The target is the alkaline shock family protein YloU from Promicromonosporaceae.

Target sequence: MTTPDADAEAPSTVPGTTTIAARALEHLATRLVQDAAHAARRDVSVRLADAGGGMRVSVTVPVVLGAHTTGSIAERGSGLRRSVIEGMRVLAGRSVTTVDVRYSGVRRNDARRVR

Starting binder: MKEILEFEAEYPDGSAVTVILFQYPDPKDGNKKNWLVITITIGPKKPGEKSGKRKVKRKFLTSKEDVLKEFLKPFKRRPKYEMIKKLVKYLLKD

Predicted complex (target, then binder):
Amino acid sequence: MTTPDADAEAPSTVPGTTTIAARALEHLATRLVQDAAHAARRDVSVRLADAGGGMRVSVTVPVVLGAHTTGSIAERGSGLRRSVIEGMRVLAGRSVTTVDVRYSGVRRNDARRVR
Amino acid sequence: MKEILEFEAEYPDGSAVTVILFQYPDPKDGNKKNWLVITITIGPKKPGEKSGKRKVKRKFLTSKEDVLKEFLKPFKRRPKYEMIKKLVKYLLKD
Repeated sequence: MTTPDADAEAPSTVPGTTTIAARALEHLATRLVQDAAHAARRDVSVRLADAGGGMRVSVTVPVVLGAHTTGSIAERGSGLRRSVIEGMRVLAGRSVTTVDVRYSGVRRNDARRVR
Repeated sequence: MKEILEFEAEYPDGSAVTVILFQYPDPKDGNKKNWLVITITIGPKKPGEKSGKRKVKRKFLTSKEDVLKEFLKPFKRRPKYEMIKKLVKYLLKD
């Protein structure tokens, strides 16, 4: 990172700039988790925090079992973290430095089973 | 009715916009989706006032294309428009 010179006028960047509200970021992060974990919105909890130039994302989500979900808990965790980091970067322009994942329990996501 | 997205933006002149997207099943066909876009605009703050004028608009829509157009109206020709467009498209997919 190159620092600006000490005597440069602090730029007022662009008149009328847009600031994206934290609630929009929370909705995005929640949907990224839902998609990556195959979890229902009501089962997902996301908390965002600033962390020294980046963002820390704390996720609580169940392990969802079903025909369309595979992988160990570790593999699912890694995939979830990757999806959140990439999605926040691409869709919101936000650098996520840490994604903490907590599993709240197990859910069965096979409601179409006939027995 | 289910809230899918709430997007808020504030501008340096004291103006702000909140756009909220709701989704609900079509009453005649539960497999089809309908949407409600609510846009809340607060105008620029006048000197000596605590807040600008508030306006609320509600639009009931039946297609994703119309939802995208309506949701993006407050952000047209503003910085980050293309990024916001991608975000809304992502949240509308299914």

All structures and effects described here are computed by structure prediction, not measured.

## Y11S and M83Y

Binder Y11 grazes target G16 and T17, while binder M83 rests on target L91 and A92. What do Y11S and M83Y do together?

The modelled interaction hardly changes, so the starting binder remains the current lead. S11 grazes target P15 and G16, and Y83 extends its reach to target V90 and G93, with no net benefit from the pair.

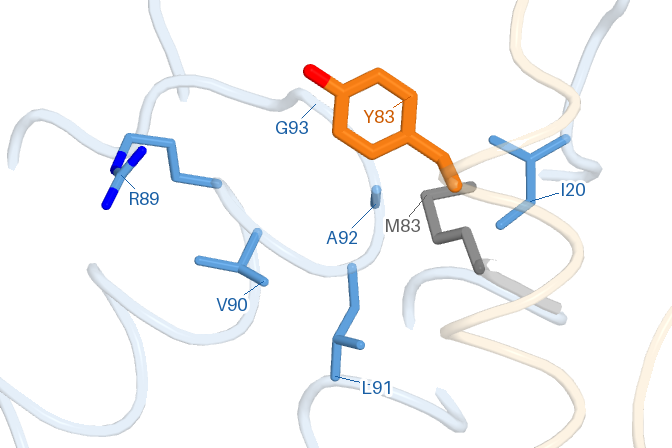
M83Y, with the old side chain in gray, the new one in orange, and target residues including V90, L91 and A92 in blue. Dashes in these pictures mark polar contacts in a single prediction; the text follows the consensus of the predictions, so the two can differ.

## L5K and F7A

What follows from L5K and F7A, given that binder L5 brushes target H27 and binder F7 lies against target I20 and A24?

The modelled interaction gets much weaker, and the binder cannot be placed reliably. Losing two large hydrophobic side chains from its first strand may undermine the interface or the fold.

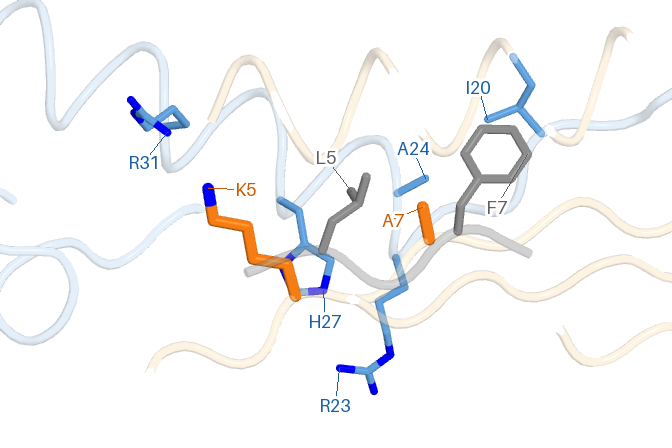
F7A and L5K, laid onto the earlier pose near target I20, A24 and H27.

## K2E and K93N

Binder K2 has no consistent partner, and the backbone of binder K93 hydrogen-bonds to target R31. How does a design with K2E and K93N fare?

It strengthens the modelled interaction and becomes the current lead. E2 forms a salt bridge with target R41, N93 keeps the backbone bond, and binder I4 now meets target H27. Charge pairing is a plausible cause, though neither substitution is tested alone.

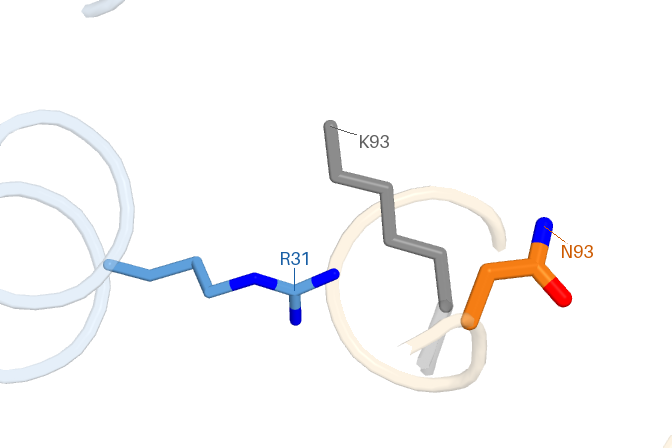
K93N beside target R31, with the old binder laid onto the new pose.

## L5S and L91F

Binder L5 now skims target I20 and A24, while binder L91, on the second helix, contacts target H27 and R31. What happens with L5S and L91F?

The modelled interaction weakens. S5 brushes target H27, while F91 sits against target H27 and L28 and bonds to R31 through its backbone. Binder F7 loses contact with target T18 and T19. Either the polar serine or the bulky ring could be shifting the strand.

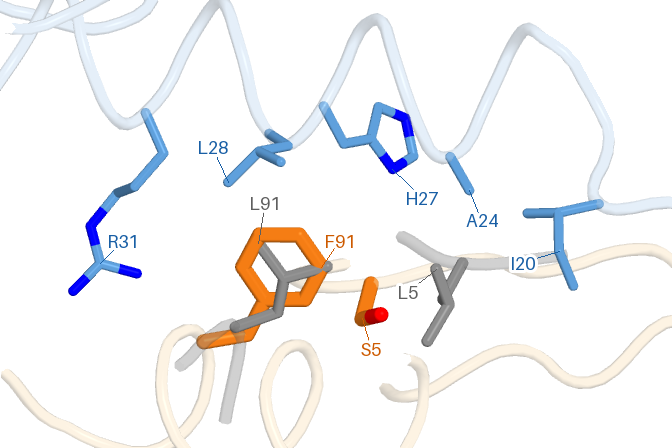
L91F and L5S near target H27, L28 and R31.

## Y90M

Binder Y90 nestles among target L28, R31, L32 and L91, with hydrogen bonds to R31 and D35. What is the effect of Y90M?

A much weaker modelled interaction results, with no dependable placement of the binder. Methionine is hydrophobic, but probably cannot replace the broad ring and its hydrogen-bonding hydroxyl.

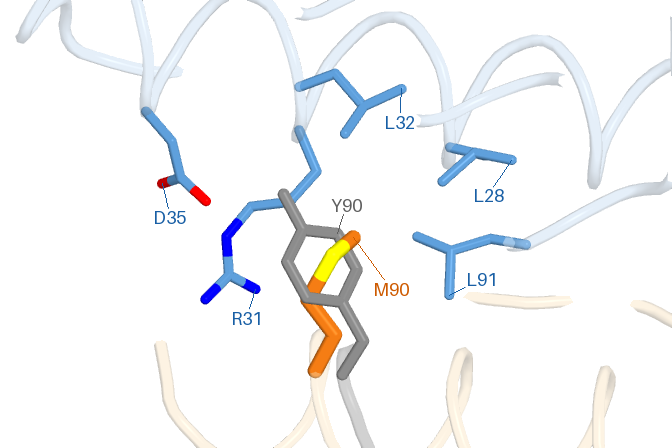
Y90M with target L28, R31, L32, D35 and L91.

## F7V and N93K

In the current lead, F7 lies along target T18, T19 and I20, and the binder's N93 backbone bonds to target R31. What comes of F7V with N93K?

The modelled interaction gets much stronger, and both substitutions carry forward. V7 only lightly touches the same residues, and K93 keeps the backbone bond. Binder L87 gains contact with target I20, and binder L91 with target L28. Valine suits strands and may leave the helix more room to settle, but its share cannot be separated from the restored lysine's.

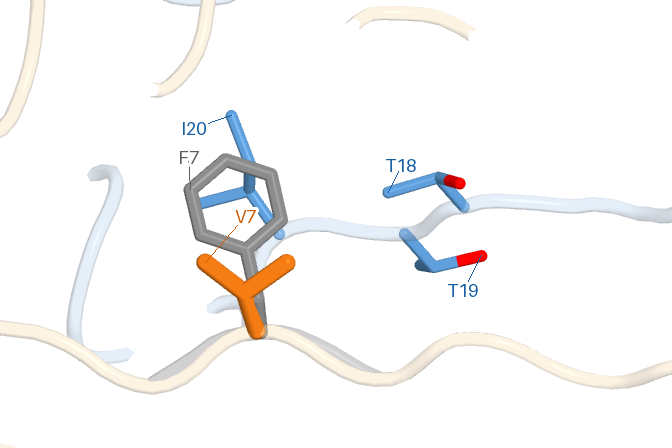
F7V beside target T18, T19 and I20.

## E8L

Binder E8 pairs backbone to backbone with target T19. Does E8L make a difference?

The modelled interaction stays about level, and the current lead keeps E8. Leucine makes the same hydrogen bond, which presumably depends little on the side chain.

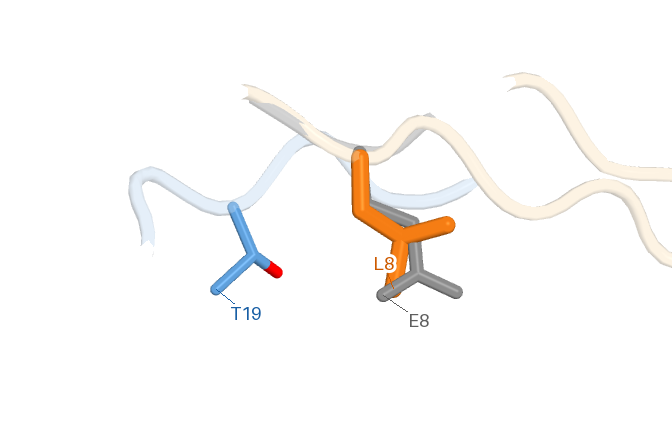
E8L beside target T19.

## P12Y and L91Y

Binder P12 rests on target P15, while binder L91 contacts target H27, L28 and R31 and bonds to the last through its backbone. What if P12Y and L91Y are combined?

Together they weaken the modelled interaction. Y12 adds a backbone bond to target P15, and Y91 hydrogen-bonds to target H27 and the L28 backbone. However, binder positions 91 and 93 both lose their bonds to target R31, which gains a salt bridge with binder D94. The larger ring may be displacing the helix end.

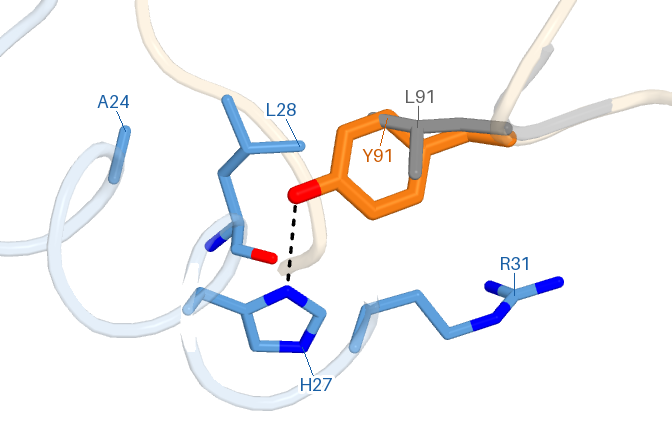
L91Y near target H27, L28 and R31, with the old binder laid onto the new pose.

## I84N

How does I84N affect the design, when binder I84 only grazes target T18?

The modelled interaction gets weaker. N84 still grazes that threonine, and binder M83 adds a contact with target G93, so the contacts do not explain the decline. Asparagine may support the helix and its hydrophobic packing less well.

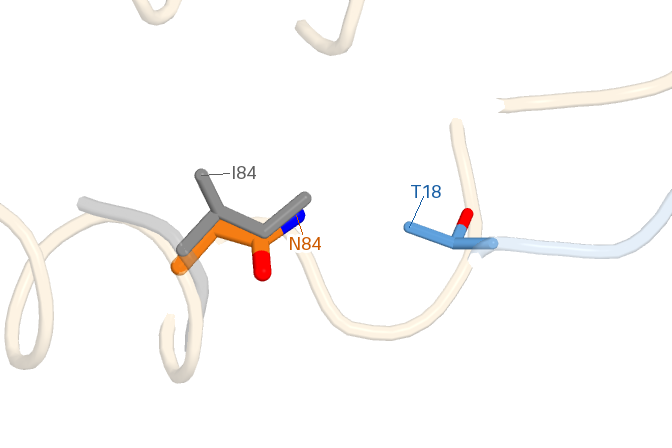
I84N near target T18.

## Y90Q

Binder Y90 contacts target L28, R31, L32 and L91, and bonds to target D35 and the R31 backbone. What does Y90Q do?

It makes the modelled interaction much weaker. Of those partners, Q90 retains only target L91. Since methionine also fares badly, this site seems to need tyrosine's combination of aromatic bulk and a polar tip.

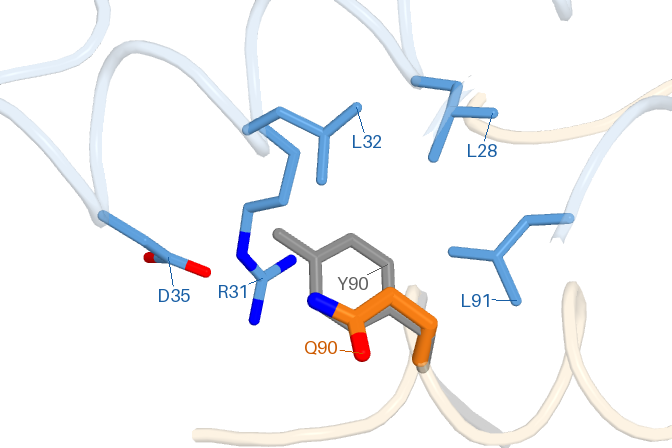
Y90Q with target L28, R31, L32, D35 and L91.

## E10T

The backbones of binder E10 and target T17 share a hydrogen bond. What changes with E10T?

The strength of the modelled interaction is essentially unchanged, so E10 stays. T10 keeps the backbone pairing and adds another bond to target T17, while binder R78 bonds to target P15 and T18. These additions may merely replace bonds to water.

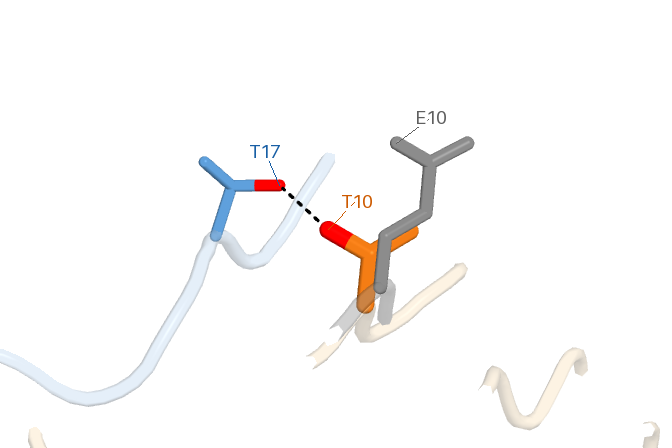
E10T beside target T17.

## E3A

Binder E3 makes only glancing contact with target R23. Does E3A matter?

The modelled interaction holds about steady, and the substitution is not kept. A3 has no consistent target partner, suggesting that this position contributes little.

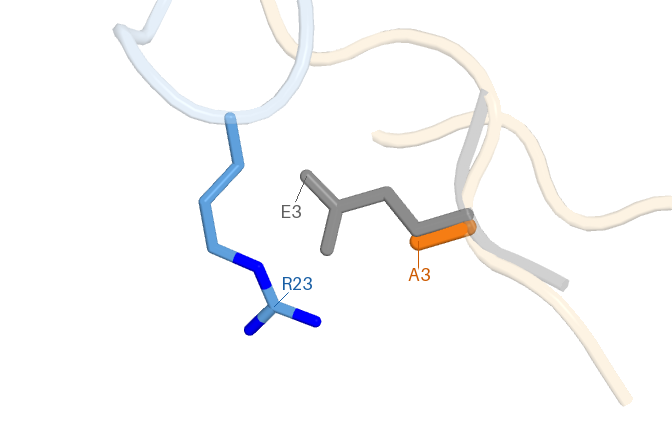
E3A near target R23.

## L87I

Binder L87 sits against target I20, L28 and L91. How does the isomer swap L87I turn out?

The modelled interaction becomes much weaker. I87 keeps target L28 and L91 but trades I20 for A92. Binder M83 loses target L91, and binder Y90 loses its bond to the target R31 backbone. Isoleucine branches closer to the backbone, which probably changes how the helix sits.

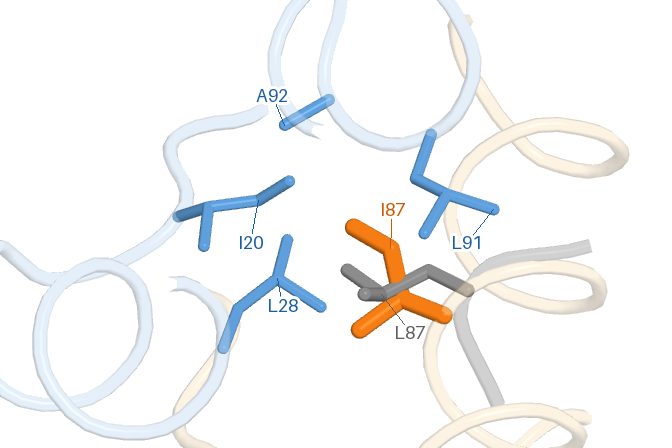
L87I among target I20, L28, L91 and A92.

## A9T

What happens when binder A9, in faint contact with target T17 and T18, undergoes the substitution A9T?

The modelled interaction gets stronger, making this design the current lead. T9 presses against target T18 and hydrogen-bonds to both it and the T17 backbone. Binder I84 also reaches target I20. Threonine likely helps by combining a preference for strands with a hydroxyl for bonding and a methyl for packing.

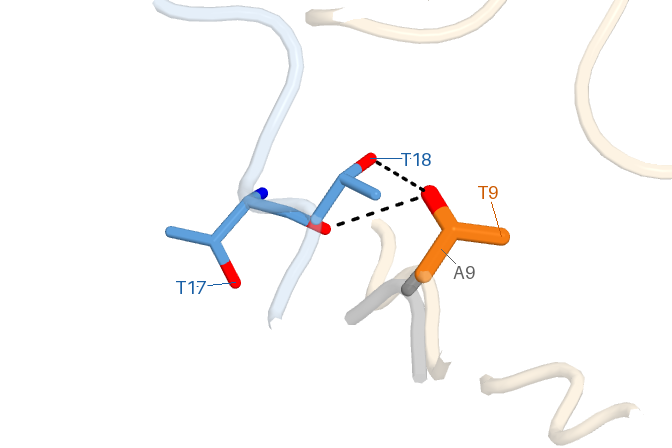
A9T beside target T17 and T18.

## T9D

With binder T9 bonded to target T17 and T18 and resting on the latter, what does T9D bring?

A weaker modelled interaction follows, so T9 stays. D9 keeps only a hydrogen bond to target T18, and binder P79 and K80 lose their bonds to that residue. Aspartate lacks the methyl group, and its charge may be costly to bury.

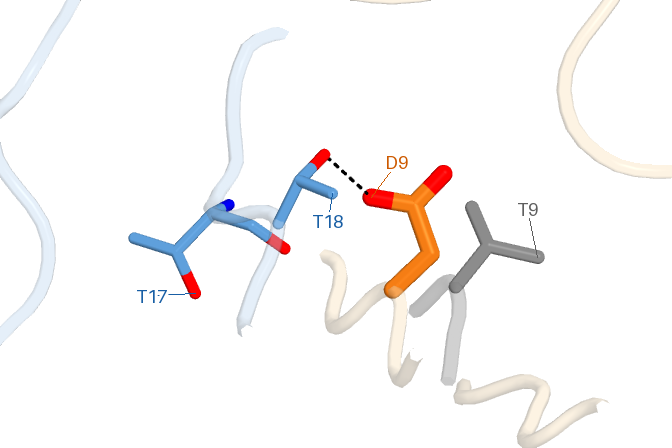
T9D beside target T17 and T18.

## I4L and L87F

Binder I4 leans on target H27, and binder L87 on target I20, L28 and L91. How do I4L and L87F fare together?

The pair weakens the modelled interaction. L4 only skims target A24 and H27. F87 keeps the leucine's partners, but binder I84 loses target I20, and binder L91 loses target H27 and L28. The ring may prop its neighbours away, though I4L could also contribute.

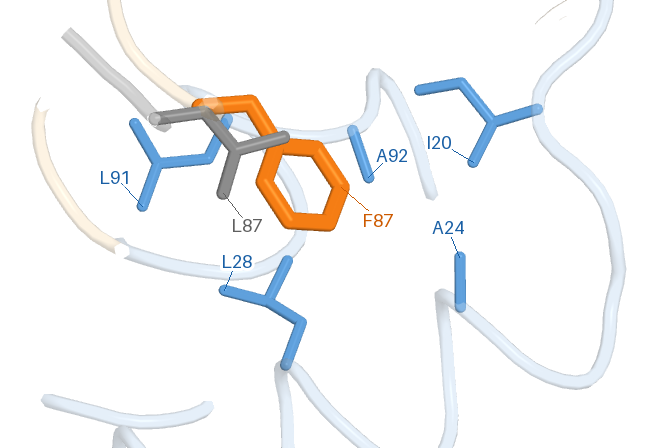
L87F among target I20, L28 and L91.

## What does this target want from a binder?

The best design overall carries K2E, F7V and A9T, and its modelled interaction is much stronger than the starting binder's.

Final sequence: MEEILEVETEYPDGSAVTVILFQYPDPKDGNKKNWLVITITIGPKKPGEKSGKRKVKRKFLTSKEDVLKEFLKPFKRRPKYEMIKKLVKYLLKD

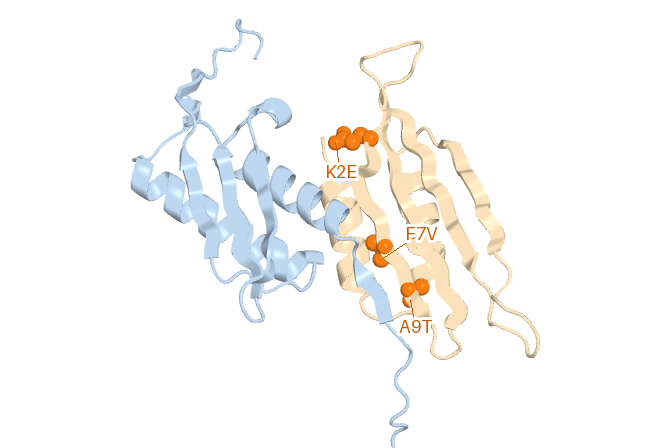
The final complex, with the target in pale blue, the binder in pale orange, and the side chains changed by K2E, F7V and A9T as orange spheres.

The predictions favor a binder strand whose positions 6, 8 and 10 pair with the backbone of target A21, T19 and T17. The side chains at 8 and 10 tolerate the substitutions tried, whereas position 9 prefers threonine to alanine or aspartate. Valine at 7 and a glutamate at 2, facing target R41, also appear favorable, though each is tested only alongside another substitution.

On the binder's helix, the predictions favor leucine at 87 against target I20, L28 and L91, and tyrosine at 90, spanning the target's leucines and D35. Binder I84 and L91 complete this hydrophobic face. The clearest things to avoid are isoleucine at 87 and methionine or glutamine at 90, followed by asparagine at 84. Paired substitutions also argue, less directly, against aromatic rings at binder positions 87 and 91, polar residues at 5 and alanine at 7.